# A nanobody against a putative Bacteroidota toxin

The nanobody covered a surface made of β-strands, their adjoining loops and a helical stretch near the C-terminus of its target, a putative toxin component of a toxin-antitoxin system from Bacteroidota. The structures and changes in binding reported here were all predicted, and none was measured.

Target sequence, possibly one domain of the protein: MLRWYIICKENDWQSFSVLKQQLPGTDYVGNDLYVFNTLGNKYRLIARIFFNPRTIFVKFIGTHADYDRVRLSDL

Starting nanobody: QVQLVETGGGLVQPGGSLRLSCTASGFTISTRWMTWYRQAPGKQRELVAVINSRGDDTNYTDSVRGRFTISRDNTKNMVYLQMNSLKPEDTAVYYCNVLLGSSWGQGTQVTVSS

Modelled complex:
Amino acid sequence: MLRWYIICKENDWQSFSVLKQQLPGTDYVGNDLYVFNTLGNKYRLIARIFFNPRTIFVKFIGTHADYDRVRLSDL
Amino acid sequence: QVQLVETGGGLVQPGGSLRLSCTASGFTISTRWMTWYRQAPGKQRELVAVINSRGDDTNYTDSVRGRFTISRDNTKNMVYLQMNSLKPEDTAVYYCNVLLGSSWGQGTQVTVSS
Repeated sequence: MLRWYIICKENDWQSFSVLKQQLPGTDYVGNDLYVFNTLGNKYRLIARIFFNPRTIFVKFIGTHADYDRVRLSDL
Repeated sequence: QVQLVETGGGLVQPGGSLRLSCTASGFTISTRWMTWYRQAPGKQRELVAVINSRGDDTNYTDSVRGRFTISRDNTKNMVYLQMNSLKPEDTAVYYCNVLLGSSWGQGTQVTVSS
């Protein structure tokens, strides 16, 4: 979590391809939502991200078990 | 060994339909979110659809919403993509994968041309 926050705070990504270069454990899941593996793949984080201007809304963080209960439509 | 095999591609006329299948081996998909991606010549691989592990939540890229349907059969370890109302811009190689996965199959070619 702290490392992910620092990378986001310290960088101004212009696109998803630049974001993925810095955070390779990232996938896009539609509706501007992105999924990240964090803390050595112990946690998953979901954020809505816009790139112009770069804006990040953290929508979910939890273990892999918590992630299985997530519905993308509720975020 | 994790392996994903995509089948069901082919040549189809605009407005036509195809059903793609993805067979997973070396792991069970029942606890994994699964995705379909596509890659047209000269373009980056892009999301098409995603489905959660239970099969009760899905999402699509805007260009296919309402036309494509992702589904899964966990007992057969398979994922499907029903593609209706196909357009020439849907021409691409289609790949399935687990969400955040790094192992790719060869894909299946879909060509939409009159």

Numbering ran sequentially along each chain, without an antibody numbering scheme. At the outset, the binder's CDR3 lay across the target's strands, its CDR1 met target Tyr67 and Leu72, and its CDR2 reached from target Asp68 and Arg71 to Val29. Each round made one substitution in the parent sequence, the best design up to that point, and was compared with it.

## CDR3 and CDR2 along the strands

Round 1 tested Leu100Tyr in CDR3. The binder's leucine had rested against target Thr26, Asp27, Val35, Asn37 and Arg44, with its backbone hydrogen-bonded to Asp27. The variant was predicted to bind more weakly and was set aside. No reliable placement on the target emerged, so its contacts could not be read, but a long, rigid ring may have crowded the site.

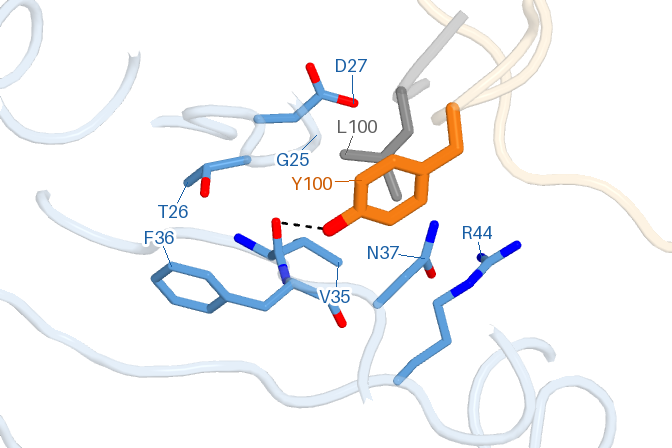
Leu100Tyr near target Asp27, Val35, Asn37 and Arg44, with the old side chain in gray, the new one in orange and target residues in blue. These views use one predicted model apiece and draw its polar contacts as dashes; the discussion ignores those that don't recur across predictions.

In round 2, Leu100Arg replaced the same leucine, between target Asp27 and Arg44, with a positively charged side chain. This ranked lower and was not kept. The docking was uncertain. Arginine could in principle pair with Asp27, but its length and a like charge near Arg44 probably counted against it.

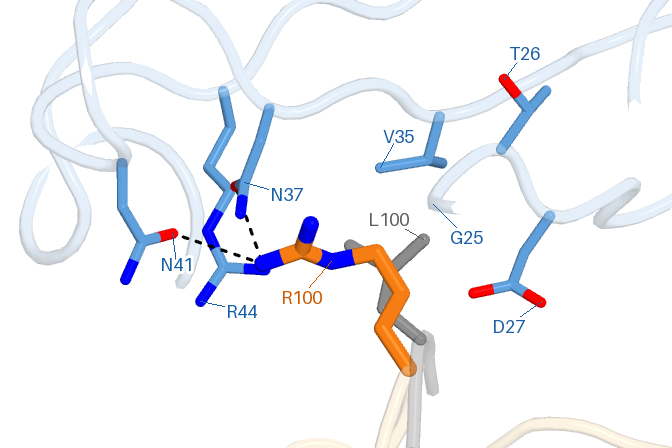
Leu100Arg with target Asp27, Asn37, Asn41 and Arg44.

Round 3 moved to CDR2 with Asn59Lys, where the asparagine had hydrogen-bonded to the backbone of target Val29. The substitution was predicted to be damaging, leaving the parent unchanged. The complex could not be modelled with confidence. Lysine may have been too long and flexible to reproduce the bond made by a short amide.

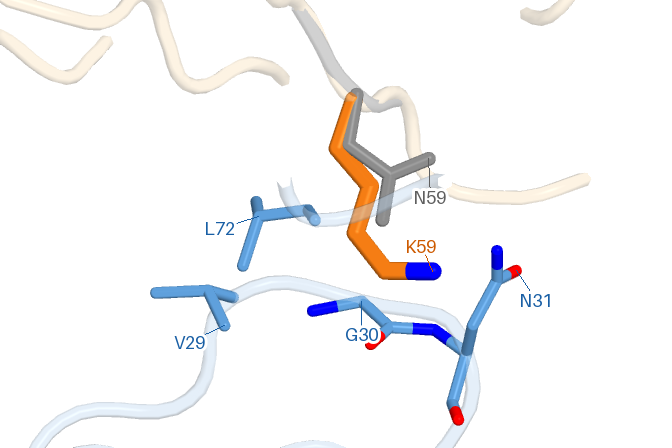
Asn59Lys, laid onto the parent's pose, beside target Val29, Gly30 and Asn31.

Leu99Tyr, in round 4, altered the CDR3 leucine that had lain against target Asp27, Val29 and Val35. Weaker binding was predicted, and the leucine stayed. With no dependable structure, one could only infer that a stiff aromatic ring fitted poorly against these strands.

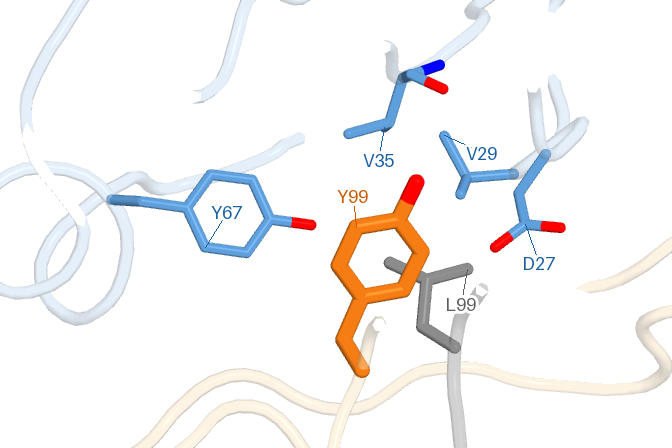
Leu99Tyr among target Asp27, Val29, Val35 and Tyr67.

Round 5 introduced Ser102Tyr further along CDR3, where the serine had made no lasting contact with the target. The variant ranked about level with the parent and was not adopted. The tyrosine only grazed target Gly25, while binder Arg32 no longer sat near the like charge of target Arg44. Position 102 seemed too peripheral for a ring to add much.

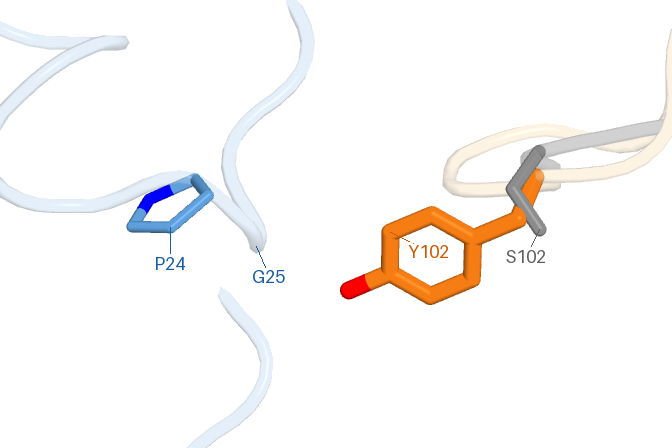
Ser102Tyr next to target Pro24 and Gly25.

Round 6 tried Leu100Phe, again replacing the leucine nestled among target Thr26, Asp27, Val35, Asn37 and Arg44. It ranked lower and was dropped, with no trustworthy binding mode. Because phenylalanine lacks tyrosine's hydroxyl, the two results together suggested that the bulk of the ring was the difficulty.

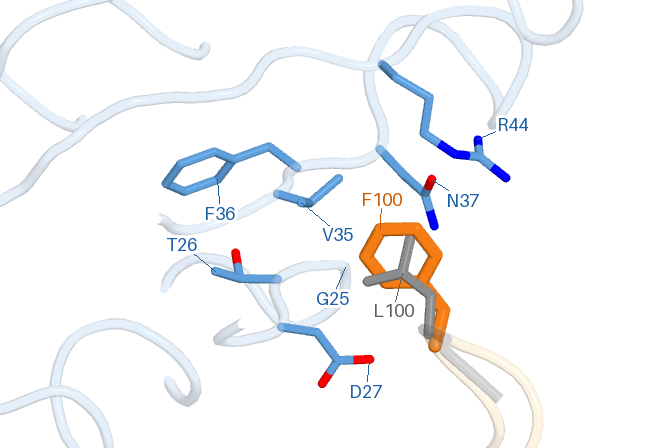
Leu100Phe with target Thr26, Asp27, Val35, Asn37 and Arg44.

## CDR1 at the helical stretch

Round 7 made Trp33Leu, exchanging the CDR1 tryptophan that had leaned on target Tyr67 and Leu72. The variant was predicted to bind more weakly, so the parent stood. Its position on the target was unresolved. Leucine remained hydrophobic but may have been too short to span the gap to the helical stretch.

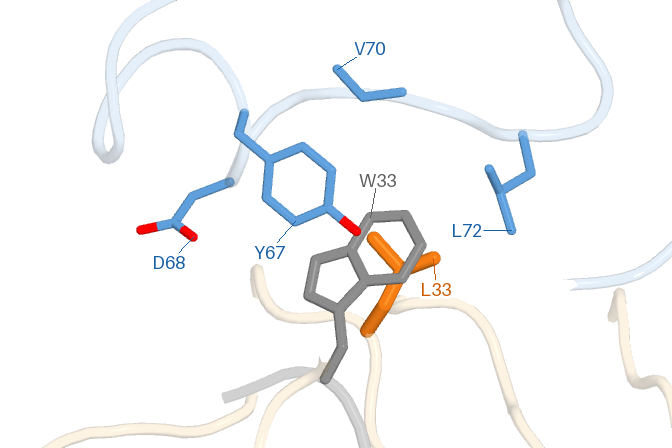
Trp33Leu facing target Tyr67, Asp68, Val70 and Leu72.

In round 8, Trp33Arg put a long, charged side chain in place of that tryptophan against target Tyr67 and Leu72. This was predicted to be advantageous, and the variant became the parent sequence. The arginine hydrogen-bonded to the backbone of target Tyr67 and Val70 and lay along Tyr67, Asp68 and Leu72, while its own backbone bonded to Asp68. It probably suited the site because its aliphatic stem preserved packing while its guanidinium tip reached backbone carbonyls.

The surrounding contacts shifted too. Binder Arg32 gained a salt bridge with target Asp68, binder Asn52 bonded to the backbone of target Arg69, and binder Ser53 formed a backbone-to-backbone bond with Asp68. Binder Arg54 lost its bond to the Asp68 backbone but also left the like charge of target Arg71, and binder Leu99 came off target Val29.

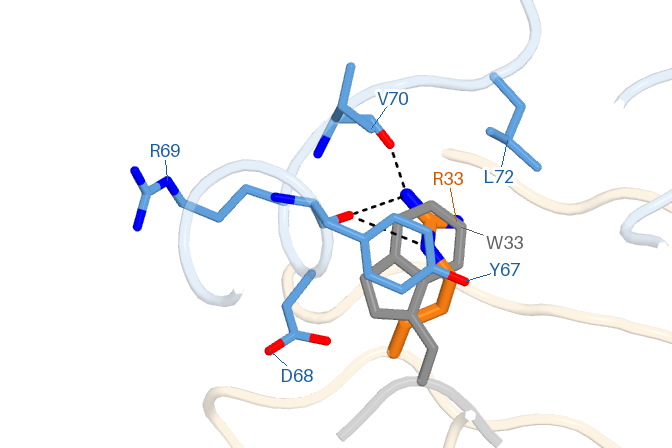
Trp33Arg with target Tyr67, Asp68, Arg69, Val70 and Leu72.

Round 9 followed with Arg33Asn, replacing the arginine that had bonded to the backbone of target Tyr67 and Val70 and packed against Asp68 and Leu72. The variant ranked far lower, and arginine was retained. No credible complex was obtained. Asparagine can donate hydrogen bonds too, but like leucine it probably lacked the reach needed here.

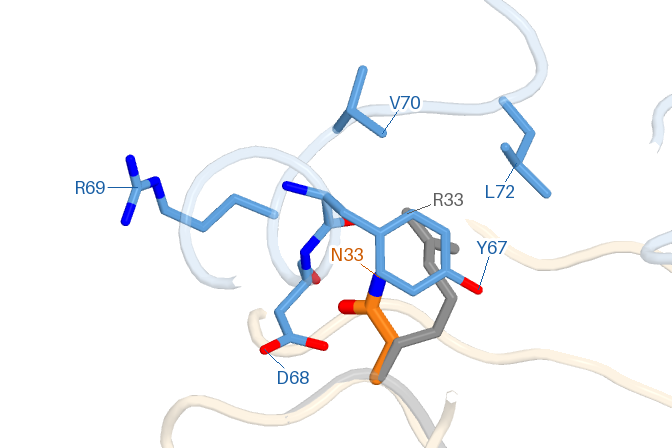
Arg33Asn, superimposed on the parent's pose, near target Tyr67, Asp68, Val70 and Leu72.

## CDR2 along the target's backbone and Arg71

Round 10 tested Asn52Asp at the binder asparagine that had hydrogen-bonded to the backbone of target Arg69. Much weaker binding was predicted, and the substitution was discarded. The model gave no firm orientation. Aspartate has nearly the same shape but cannot donate a side-chain hydrogen bond, so it may have pointed a negative charge at a backbone carbonyl.

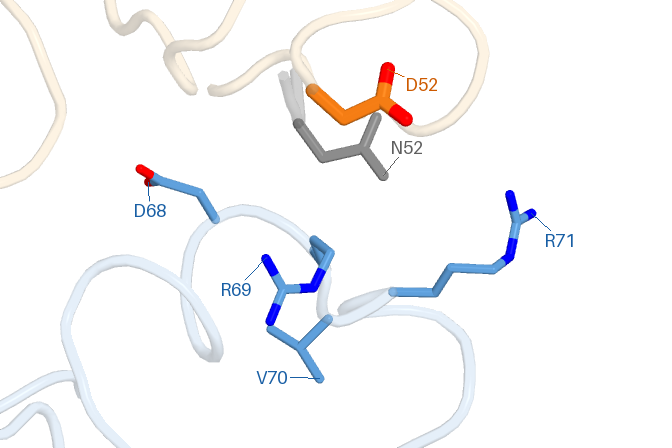
Asn52Asp beside target Asp68, Arg69, Val70 and Arg71.

Asp56Ser came in round 11. The binder's aspartate had held target Arg71 through both a salt bridge and a hydrogen bond from its own backbone. The change was predicted to be severely damaging and went no further. Although the variant could not be placed reliably, loss of the charge pair was the likely cause, since serine could still have offered the backbone bond.

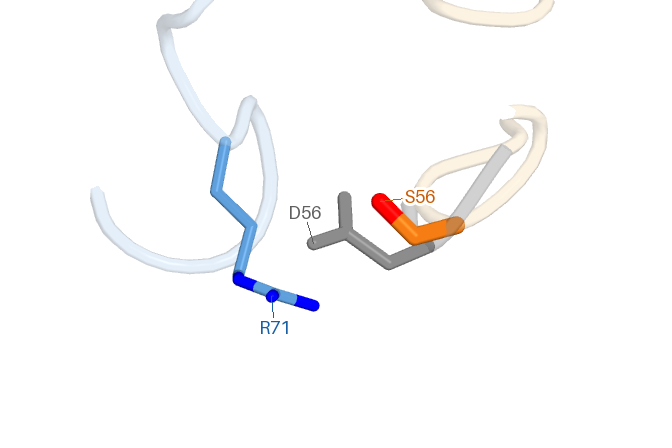
Asp56Ser opposite target Arg71.

Round 12 made Asn59Gly. In this parent, the asparagine had bonded to the backbone of target Val29, touched Gly30 and hydrogen-bonded to Asn31. The variant ranked far below the parent and was rejected, its binding mode undetermined. Glycine removed the side chain and may also have loosened the binder's backbone. Taken with the lysine result, this suggested that a compact polar group fitted best.

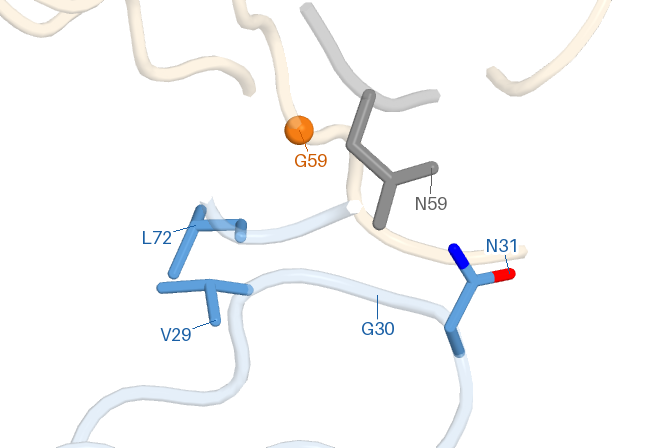
Asn59Gly with target Val29, Gly30, Asn31 and Leu72.

## CDR3 near Asn37 and CDR2 near Ser73

Round 13 returned to CDR3 with Leu100Val. Since the change at position 33, the leucine had been touching only target Gly25 and Asn37. Valine was predicted to be tolerated, with no clear gain, so the parent was kept. The smaller side chain just brushed target Asp27, which implied that leucine's packing contributed little in this arrangement.

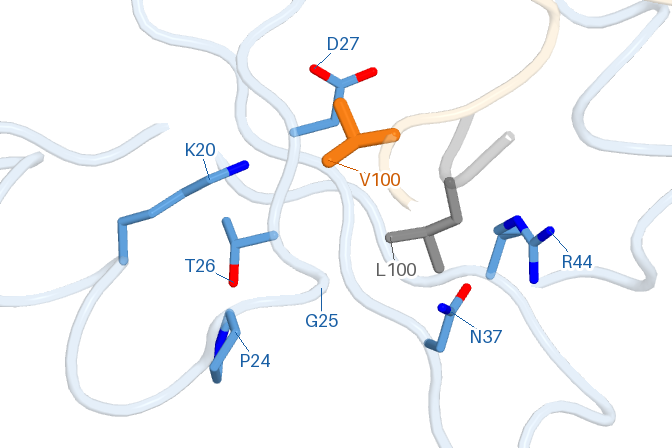
Leu100Val near target Gly25, Asp27, Asn37 and Arg44.

In round 14, Asp57Asn neutralized a CDR2 aspartate that had lain against target Arg71 and hydrogen-bonded to the backbone of Leu72 and Ser73, as well as to the Ser73 side chain. The variant was predicted to bind far more weakly and was not carried forward. No convincing docking was found. A carboxylate accepts hydrogen bonds on both oxygens, so turning one into a donor may have broken this network, while also removing a favorable charge near Arg71.

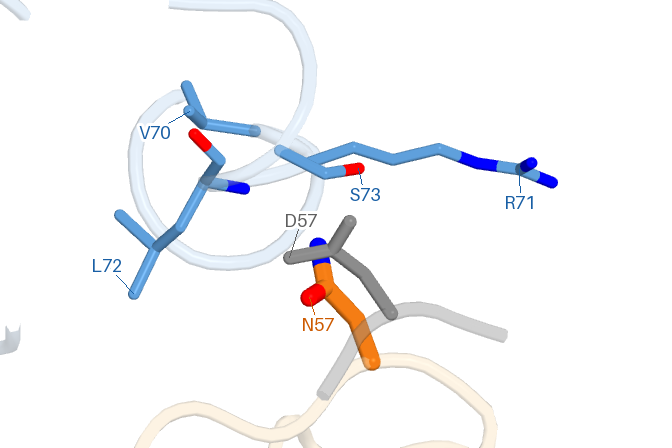
Asp57Asn alongside target Arg71, Leu72 and Ser73.

## CDR3 between Asp27 and Arg44

Round 15 tested Leu100Asp, putting an acid where the leucine had met target Gly25 and Asn37. It ranked higher and became the new parent sequence. The aspartate formed a salt bridge with target Arg44 and a hydrogen bond to Asn37. A short, negative side chain apparently complemented this polar patch, whereas valine had offered it no charge. That reading also fitted the lower ranks of the rings and arginine, though those had been tried in the earlier parent.

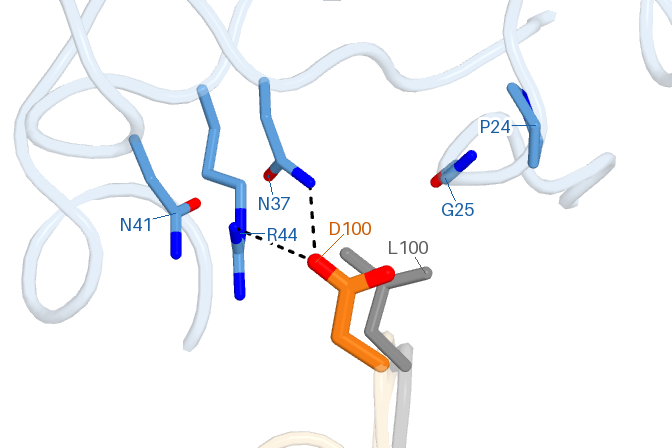
Leu100Asp with target Gly25, Asn37, Asn41 and Arg44.

Round 16 made Leu99Arg at the neighboring leucine, which by then had rested on target Asp27, Val35, Arg44 and Tyr67. The variant was predicted to bind more tightly and was kept. The arginine made a salt bridge with target Asp27, hydrogen-bonded to Asn37 and the backbone of Gly25, and still packed against Val35, Arg44 and Tyr67.

There were costs: it lay near the like charge of target Arg44, and the hydrogen bonds from binder Tyr37 to target Asp27 and from binder Asp100 to target Asn37 disappeared. The new polar contacts evidently outweighed them. A flexible chain could probably thread where tyrosine's ring could not, and the adjacent Asp100 may have softened the repulsion, although Arg99 was never tested without it.

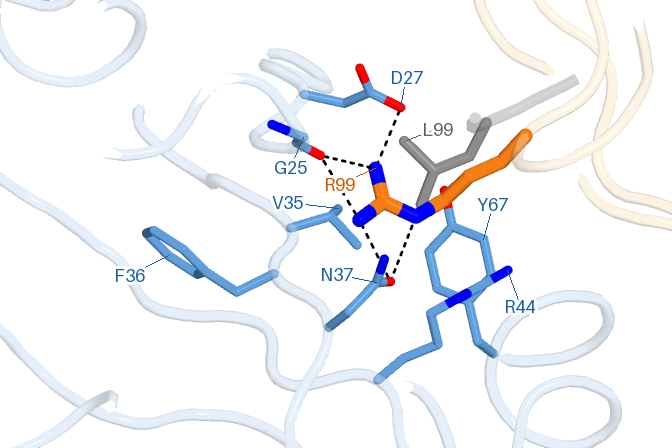
Leu99Arg among target Gly25, Asp27, Val35, Asn37, Arg44 and Tyr67.

## The assembled interface

The best design carried Trp33Arg, Leu100Asp and Leu99Arg. It ranked far higher than the starting nanobody, and its interface was predicted with confidence.

Final nanobody: QVQLVETGGGLVQPGGSLRLSCTASGFTISTRRMTWYRQAPGKQRELVAVINSRGDDTNYTDSVRGRFTISRDNTKNMVYLQMNSLKPEDTAVYYCNVRDGSSWGQGTQVTVSS

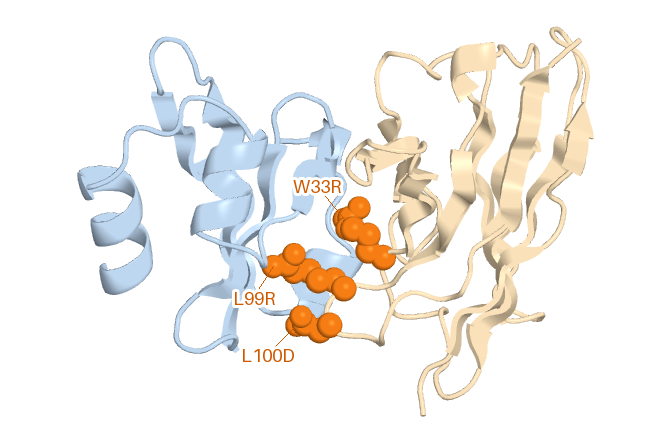
The whole final complex, with the target in pale blue, the binder in pale orange and the side chains that differ from the start as orange spheres.

## What the target asked of a binder

At the helical stretch, the predictions favored a long hydrogen-bond donor at binder position 33, with arginine packing on target Tyr67 and Leu72 while reaching the backbone. In CDR2 they favored keeping Asn52 and Asn59 against the target's backbone, Asp56 paired with target Arg71, and Asp57 bonded to target Leu72 and Ser73. Binder Arg32 and Ser53 at target Asp68, and Leu47 on target Tyr28 and Val29, also formed part of the interface but were never varied.

Over the strands, the predictions favored matched charges: a flexible arginine at binder position 99 for target Asp27, and a short acid at 100 for target Arg44. A tyrosine at 102 added nothing clear. The changes to avoid were aromatic rings at 99 or 100, arginine at 100, shorter side chains at 33, lysine or glycine at 59, and loss of the acid at 56. Even swaps between aspartate and asparagine at 52 and 57 were strongly disfavored, suggesting that this surface needed the right donors and acceptors as well as the right shape.